Q: What is the starting design, and how does it sit?

A: It is a nanobody against the lipopolysaccharide export system protein LptC from Allochromatium warmingii.

Target: MWQRMALLGDARAWRLGMGLTVLGIGAWWLWRALPPDAERAPRLRQPDSIVWGLSALETDANGQPSRHLHTPQLRHYLDEHRSELDTPRLELYRAEGAPWLAEAQLGVVKDDGKQIRLSGAVQFNRAATAVNRAVHLETERLDLWPETGLAETDQPVRLESDGDSMTANGLKLWYLDDASRTNLHGRVRLRFMPESAPPAASAP

Starting binder: QVQLQESGGGLVQPGGSLRLSCAASGDISSIYFTGWYRQSPGKQRELVATISSGGGTFHVYSVKGRFTISRENAKNAWYLQMNSLKPEDTGVYYCHAFIGGRGSSWGQGTQVTVSS

Structure prediction before any mutation:
């Protein structure tokens, strides 16, 4: 029997920003996999649904791409309202310039996608264009709030941009702003290149 | 300390294909991410595609579905497979590496000409 249609329906079909499809598949697998609710049994924490080879594109209110998520495996936990992502790759589009590319060993999507936590060898990169400089950021944990375009960590962070480097014990970055804003928290060691104009004042 | 060597450019008819290669040498452990840029006649250099050290890719919309960036870690090389080439893809293609502590390194460029 041929399963070509199922193969065609995985990563590429999700490019239209159909996150609801992921939840629907998850609910269906939960229904089939759960034992009857007759007794409480000790067991390891188990997902209600698993999706392999996810590629999900979301658009903004104007129909423009806003973000694109890739992961080899997503595990949904219905009673925790969260999803876990293996080696997630996330493209965060901006109105102008190159997108931010986020990668990690593990991702957790919370609150119906309102918060994404990336953990383990986190990289947050932006390629250079005519309107922005190249940036590399690395840390052990990075929280993203896609609706506001905030990236935040309270972990040690290293940031590099065109020969400039900085380390800090925390960082806030607004990745949707045309001029990225950086707000460091805690005790930090800072290095700023003298050529750059003083950092623009941040808006809270 | 990172040297980039491009190859694979040339003349091709519309609808044809080319594969660009970029080989890196030197202190390659310091490369955070790599990519391809192009400069068309009369235009500024523009991004075409990037690939991170973790394998994540991005392609600009004008080439998405036609061009594919890839990386071969064992050879410290990355590639741009260009299919369905159009005359507007004509230009000089540069490979690029973003290097910790040093910023960007660029190749010398390779010419791609799409003309009937």
């Amino acid at each position: 029997m041929w399963q070509r249609m199922a193969l065609l329906g995985d990563a590429r079909a999700w490019r239209l920003g159909m996150g609801l499809t992921v939840l629907g598949i998850g609910a269906w697998w939960l229904w089939r996999a759960l034992p009857p609710d007759a007794e409480r049994a000790p067991r390891l924490r188990q997902p209600d649904s698993i999706v392999w080879g996810l590629s999900a594109l979301e658009t903004d209110a104007n129909g423009q791409p806003s973000r694109h998520l890739h992961t080899p495996q997503l595990r949904h936990y219905l009673d925790e309202h969260r999803s876990e992502l293996d080696t997630p790759r996330l493209e965060l589009y901006r109105a102008e310039g190159a997108p931010w590319l986020a990668e990690a060993q593990l991702g957790v999507v919370k609150d119906d996608g309102k918060q994404i936590r990336l953990s383990g060898a986190v990289q947050f990169n932006r390629a250079a264009t005519a309107v922005n400089r190249a940036v590399h950021l690395e840390t052990e944990r990075l929280d993203l709030w896609p609706e506001t375009g905030l990236a935040e960590t309270d972990q040690p962070v290293r940031l590099e941009s065109d020969g400039d480097s900085m380390t800090a014990n925390g960082l806030k970055l607004w990745y949707l702003d045309d001029a990225s804003r950086t707000n460091l928290h805690g005790r930090v060691r800072l290095r700023f290149m003298p050529e750059s104009a003083p950092p623009a004042a941040s808006a809270p | 300390q990172v040297q980039l060597q491009e190859s694979g450019g040339g003349l091709v008819q519309p609808g044809g294909s080319l594969r660009l290669s970029c080989a890196a040498s030197g202190d390659i452990s310091s490369i955070y991410f790599t990519g391809w840029y192009r400069q068309s006649p009369g235009k500024q250099r523009e991004l075409v595609a990037t690939i991170s050290s973790g394998g994540g890719t991005f392609h600009v919309y004008s080439v998405k579905g036609r061009f594919t960036i890839s990386r071969e870690n064992a050879k410290n090389a990355w590639y741009l497979q260009m299919n369905s080439l159009k005359p507007e893809d004509t230009g000089v293609y540069y490979c690029h590496a973003f290097i910790g502590g040093r910023g960007s390194s660029w190749g010398q460029g390779t010419q791609v000409t799409v003309s009937s």

Numbering is sequential along each chain. All structures and binding outcomes here are computed, not measured.

The binder's Tyr32 in CDR1 and Phe98 in CDR3 lie against the target strands bearing His136 and Glu160. CDR2 faces target Glu103 and Leu101, while framework Tyr37 and Leu47 meet the target loop at Ala127 and Ala128. Each trial alters the parent, meaning the best design so far.

Q: Binder Tyr32 rests on target His136 and Glu160 and hydrogen-bonds to Arg158 and Glu160. Phe98 covers target Ala134, His136, Glu160 and Ser161. What is the net effect of Y32R with F98N?

A: A large predicted loss, with no reliable pose. Removing both rings probably strips away much of the packing around His136.

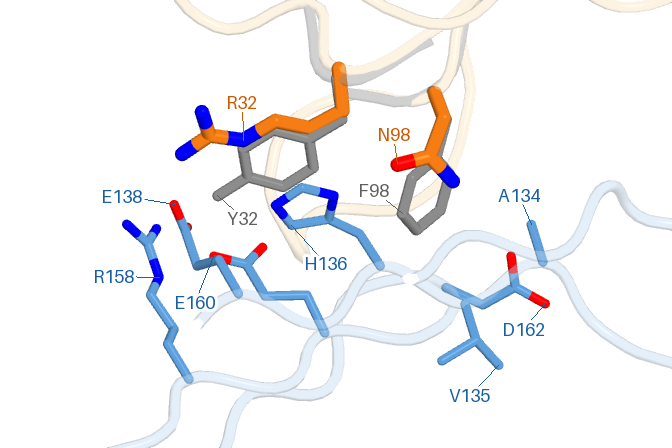
Y32R and F98N on the parent's pose near His136 and Glu160, with old side chains gray, new ones orange and target residues blue. Dashes in these pictures mark polar contacts in a single prediction; some don't hold up in repeat predictions, and the text doesn't count them.

Q: Do Y32H and F98H at those same positions damage the interface, together with G54D, where CDR2 grazes target Glu103?

A: Yes, predicted binding suffers badly, and no clear pose emerges. The smaller, more polar rings may pack poorly, or aspartate may repel Glu103.

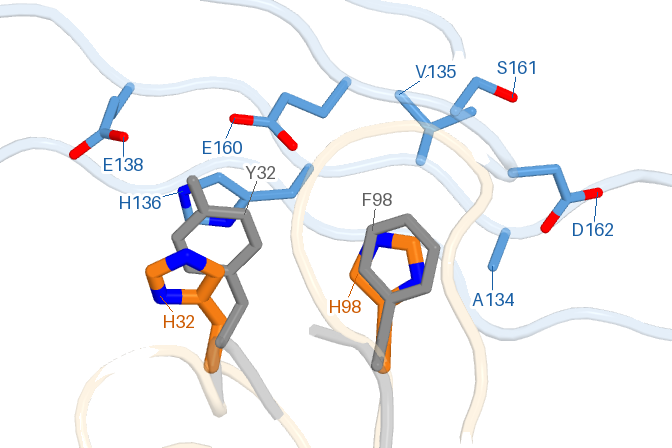
F98H and Y32H on the parent's pose near His136 and Glu160.

Q: In CDR2, Ser53 hydrogen-bonds to target Gln123, and Gly55 skims target Arg89 and Glu103. Are Y32Q, S53Q and G55K together an improvement?

A: No, a large step backward in the prediction, with placement uncertain. Glutamine can hydrogen-bond but lacks Tyr32's flat face, though any of the changes could be responsible.

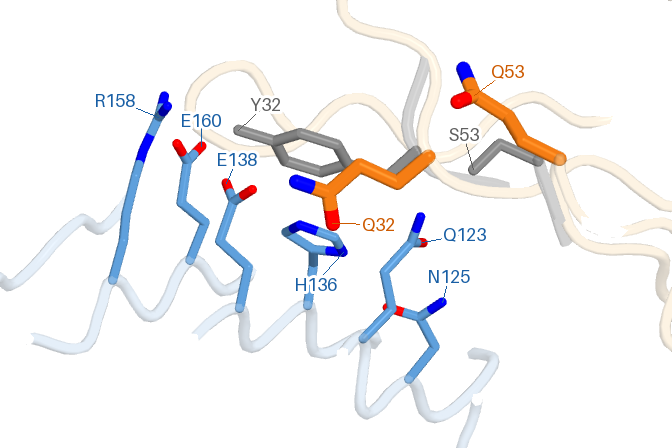
Y32Q and S53Q on the parent's pose near Gln123 and Glu160.

Q: What does Y32G do alone, removing the side chain that meets target His136, Arg158 and Glu160?

A: It brings a large predicted loss and no dependable pose. This isolates Tyr32, whose combination of ring packing and hydrogen bonding seems central, though glycine may also loosen the loop.

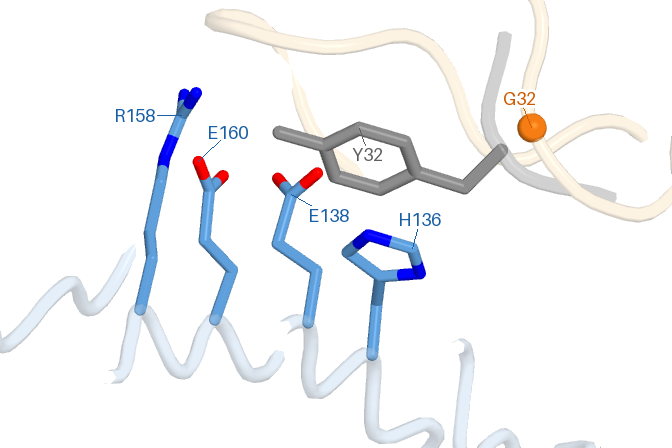
Y32G on the parent's pose near His136, Arg158 and Glu160.

Q: Gly54 and CDR3's Gly100 only brush target Glu103 and Glu160, respectively, while Phe98 lies on His136. Do G54L, F98W and G100N hurt?

A: Yes, binding is expected to suffer greatly, and the pose is doubtful. All three add bulk, so crowding is plausible.

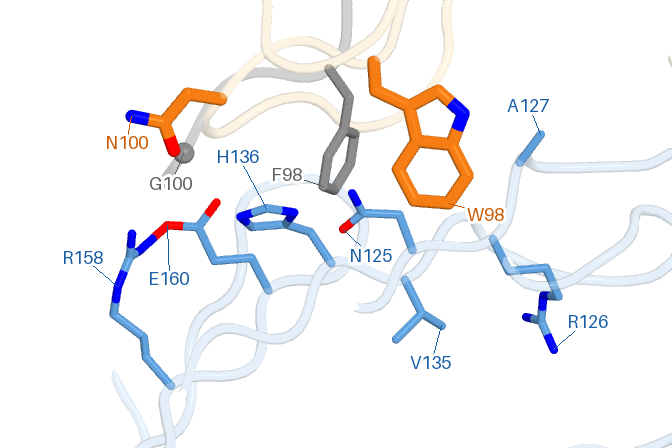
F98W and G100N near His136, Arg158 and Glu160.

Q: Does S53H, replacing the serine bonded to target Gln123, improve on the parent?

A: No, it is predicted to be far worse, without a settled pose. The ring may be too large for this spot.

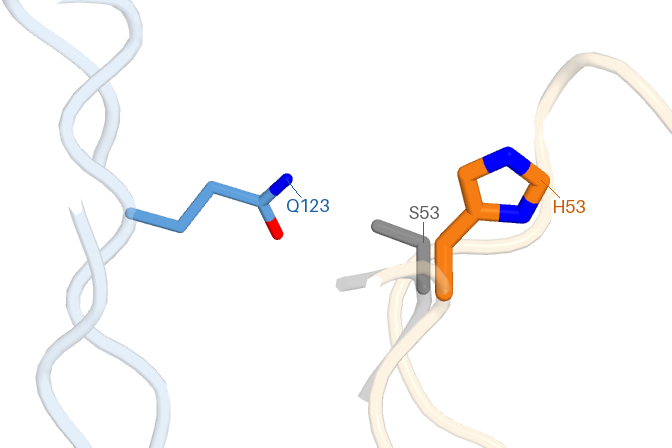
S53H on the parent's pose near Gln123.

Q: CDR1's Phe33 lies along target Asn125, Arg126 and Ala127. Gly54 lightly touches target Glu103, and CDR3's Gly103 skirts target Asp162 and Gly163. What comes of F33W, G54D and G103S?

A: A large computed loss, with no trustworthy pose. Tryptophan may not fit, or aspartate may repel Glu103, but the effects cannot be separated.

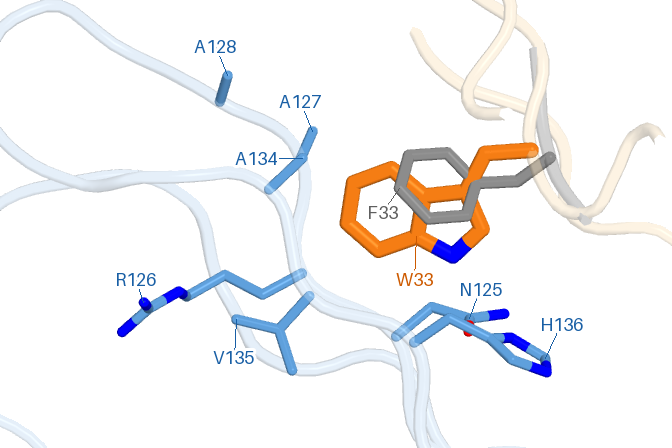
F33W on the parent's pose near Asn125, Arg126 and Ala127.

Q: CDR2's Phe58 sits against target Tyr93, Pro99 and Leu101. Does F58L with Y32Q damage the interface?

A: Yes, severely in the prediction, leaving the pose unresolved. Losing Tyr32 could be enough, so this says little about leucine.

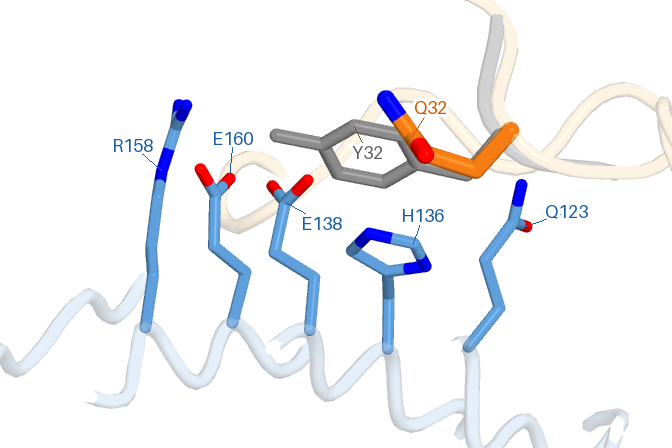
Y32Q on the parent's pose near His136 and Glu160.

Q: Is Y32H with F58S, at those same two patches, an improvement?

A: No, a large predicted setback, again without a convincing pose. Histidine lacks tyrosine's reach, and serine would leave the target's hydrophobic patch exposed, so both may contribute.

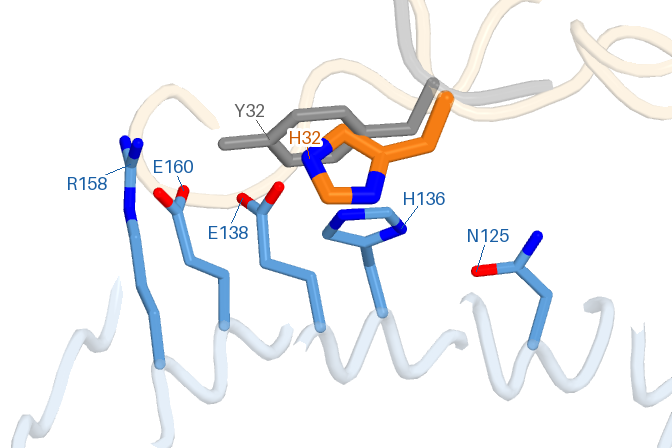
Y32H on the parent's pose near His136 and Glu160.

Q: Around target Glu103, binder Ser52 makes a hydrogen bond, Gly54 a faint contact and Gly56 a backbone hydrogen bond. What is the net effect of S52N, G54S and G56L?

A: A predicted gain, and this becomes the parent. Asn52 and Ser54 both hydrogen-bond to Glu103, while Leu56 trades the backbone bond for packing on target Arg89. Binder Gln44 now meets target Ala130, and binder Ser104 bonds to target Asp162. Phe33's contact with Arg126 and Ser53's bond to Gln123 disappear. Neutral donors plausibly suit the Glu103 carboxylate, though no single change can take the credit.

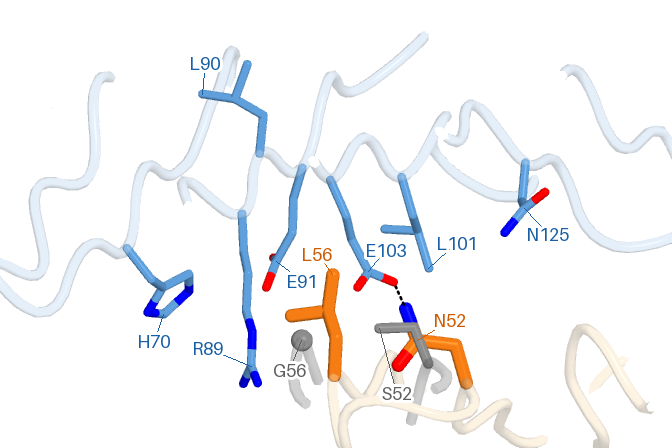
G56L and S52N near Arg89 and Glu103.

Q: Phe33 now rests on target Asn125, Ala127 and Ala134, while Ser54 and Ser104 bond to target Glu103 and Asp162, respectively. Do F33W, S54D and S104D do harm?

A: Yes, modelled binding falls sharply, with no reliable pose. Both aspartates replace a donor with a negative charge facing an acid, and tryptophan may add crowding.

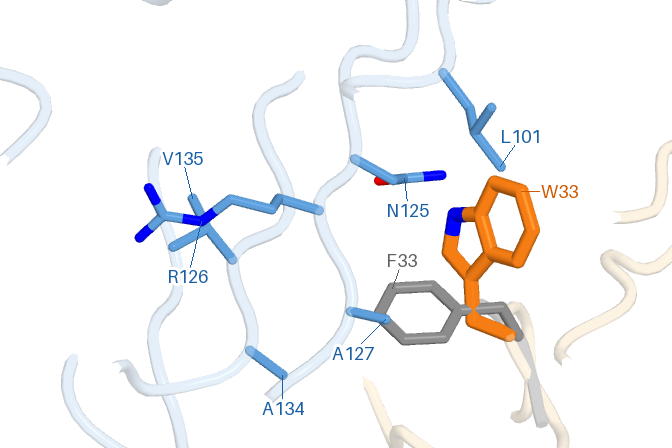
F33W on the parent's pose near Asn125, Ala127 and Ala134.

Q: Binder Gly100 makes only slight contact with target Glu160. Is G100S an improvement?

A: Yes, a predicted improvement, and it is carried forward. Ser100 hydrogen-bonds to Glu160, although Ser104's bond to Asp162 is lost. A small hydroxyl seems to serve this acid without crowding it.

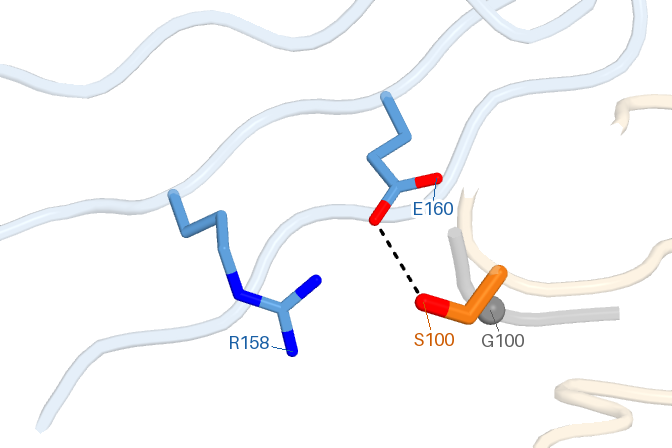
G100S near Arg158 and Glu160.

Q: Binder Leu56 leans on target Arg89 and Glu103. What does L56D do?

A: It gives a large predicted loss and no clear pose. Aspartate could in principle pair with Arg89, but repulsion from Glu103 may dominate.

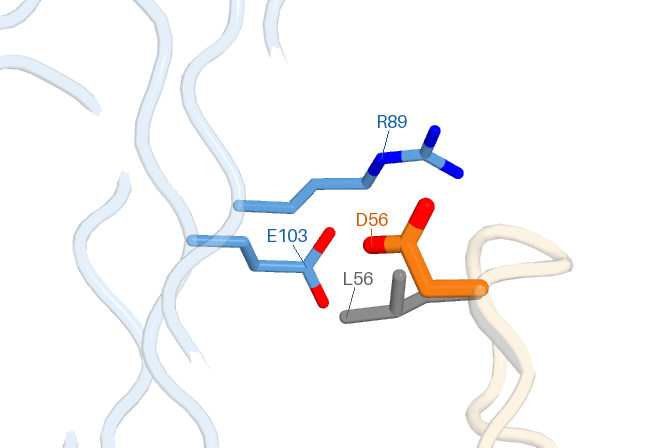
L56D on the parent's pose near Arg89 and Glu103.

Q: Binder Phe58 now covers target Glu91, Tyr93, Pro99 and Leu101. Does F58A damage the interface?

A: Yes, binding is predicted to suffer greatly, and placement becomes uncertain. This isolates Phe58, and suggests that a methyl group cannot cover that largely hydrophobic patch.

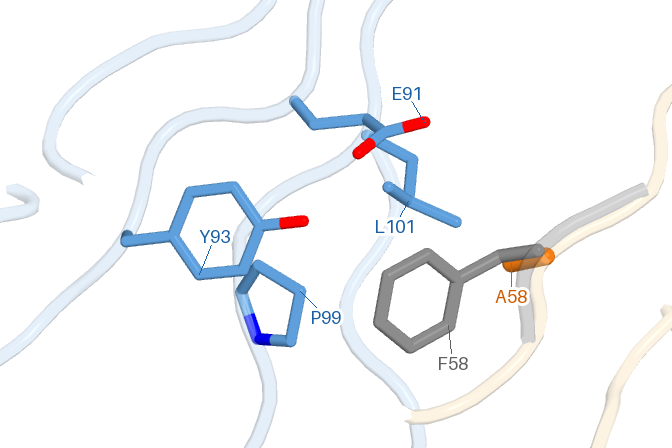
F58A on the parent's pose near Tyr93, Pro99 and Leu101.

Q: CDR1's Ile31 has no consistent target contact, and Leu56 still lies on target Arg89 and Glu103. Is I31M with L56G an improvement?

A: Yes, it is predicted to be better and becomes the parent. Met31 makes no consistent contact either, and Gly56 hardly reaches Arg89 and Glu103. The backbone of binder Thr57 gains a hydrogen bond to Arg89, while Phe58 loses touch with Tyr93. Glycine may let the backbone settle closer, and the contacts explain no role for methionine. Leucine's packing appears dispensable, which points to charge as the trouble with L56D.

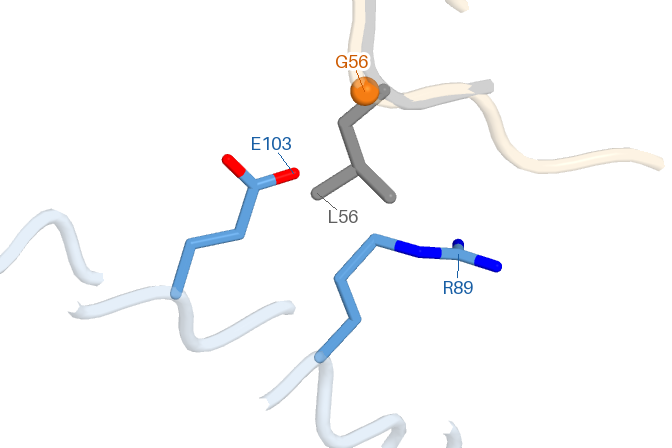
L56G near Arg89 and Glu103.

Q: Gly56 grazes target Arg89 and Glu103, and Phe98 now spans target Ala134 to His136 and Glu160 to Asp162. What is the net effect of G56R with F98H?

A: A large predicted loss, with no dependable pose. Arginine may be repelled by Arg89, or histidine may be too polar to replace Phe98.

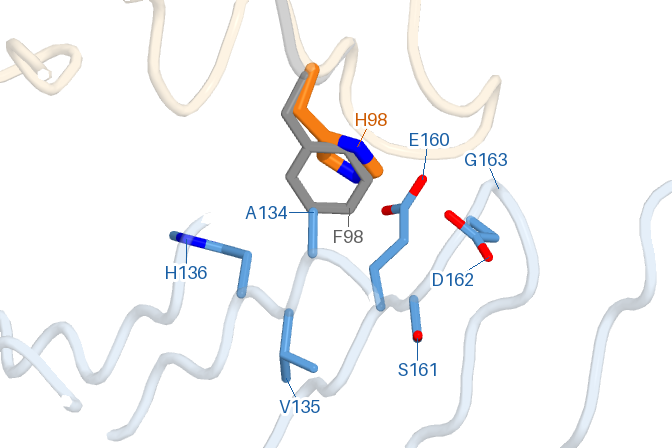
F98H on the parent's pose near His136 and Glu160.

Q: The backbone of binder Gly101 hydrogen-bonds to target Glu160, beside Phe98's patch. Do F98S and G101L hurt?

A: Yes, predicted binding drops steeply, and the pose is doubtful. Serine gives up the ring's broad contact, and leucine may distort the CDR3 backbone.

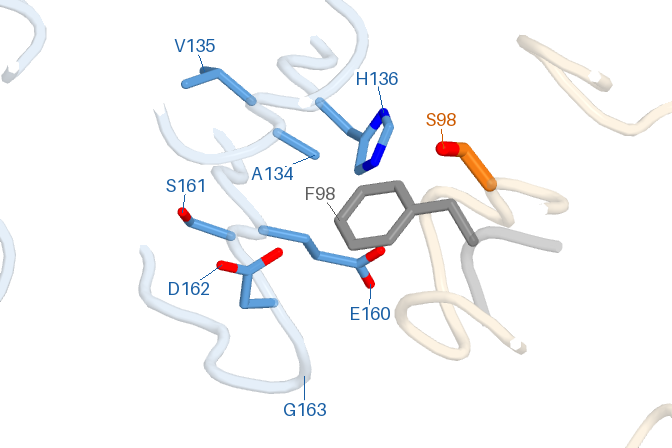
F98S near Ala134, His136 and Glu160.

Q: Which design is best overall?

A: The one carrying I31M, S52N, G54S and G100S, with glycine restored at position 56. It is predicted to bind far better than the start, with a confident pose.

Final binder: QVQLQESGGGLVQPGGSLRLSCAASGDISSMYFTGWYRQSPGKQRELVATINSSGGTFHVYSVKGRFTISRENAKNAWYLQMNSLKPEDTGVYYCHAFISGRGSSWGQGTQVTVSS

Framework Tyr61 now rests on target Pro65 and Tyr93 and hydrogen-bonds to His68, while framework Lys64 forms a salt bridge with target Glu91. The earlier bonds from Ser54 and Ser100 are not evident in this model, so their lasting role is less certain.

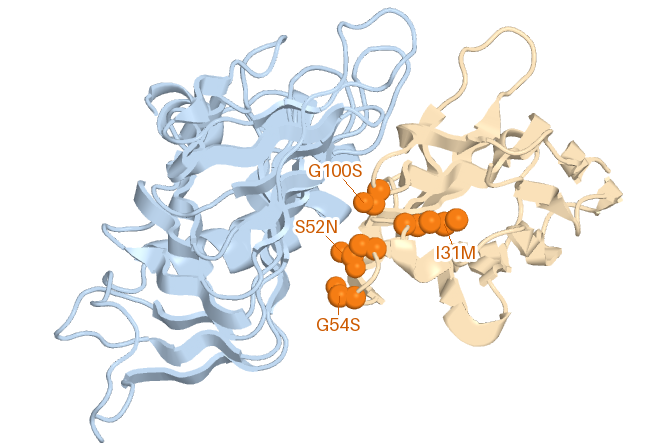
The final complex, target pale blue and binder pale orange, with side chains that differ from the start as orange spheres.

Q: What does this target want from a binder?

A: The predictions favor aromatic anchors: Tyr32 on target His136 and Glu160, and Phe58 on target Pro99 and Leu101. They also favor keeping Phe33 by target Ala127 and Phe98 by target His136, though neither is changed alone. Framework Tyr37, Leu47, Tyr61 and Lys64 extend the modelled interface.

Around target Glu103 and Glu160, they favor small neutral donors such as Asn52, Ser54 and Ser100, with glycine at binder positions 56 and 101. They disfavor shrinking the anchors, histidine at 53 and aspartate at 56. With less certainty, they also argue against tryptophan at 33 or 98 and other acidic side chains facing the target's carboxylates.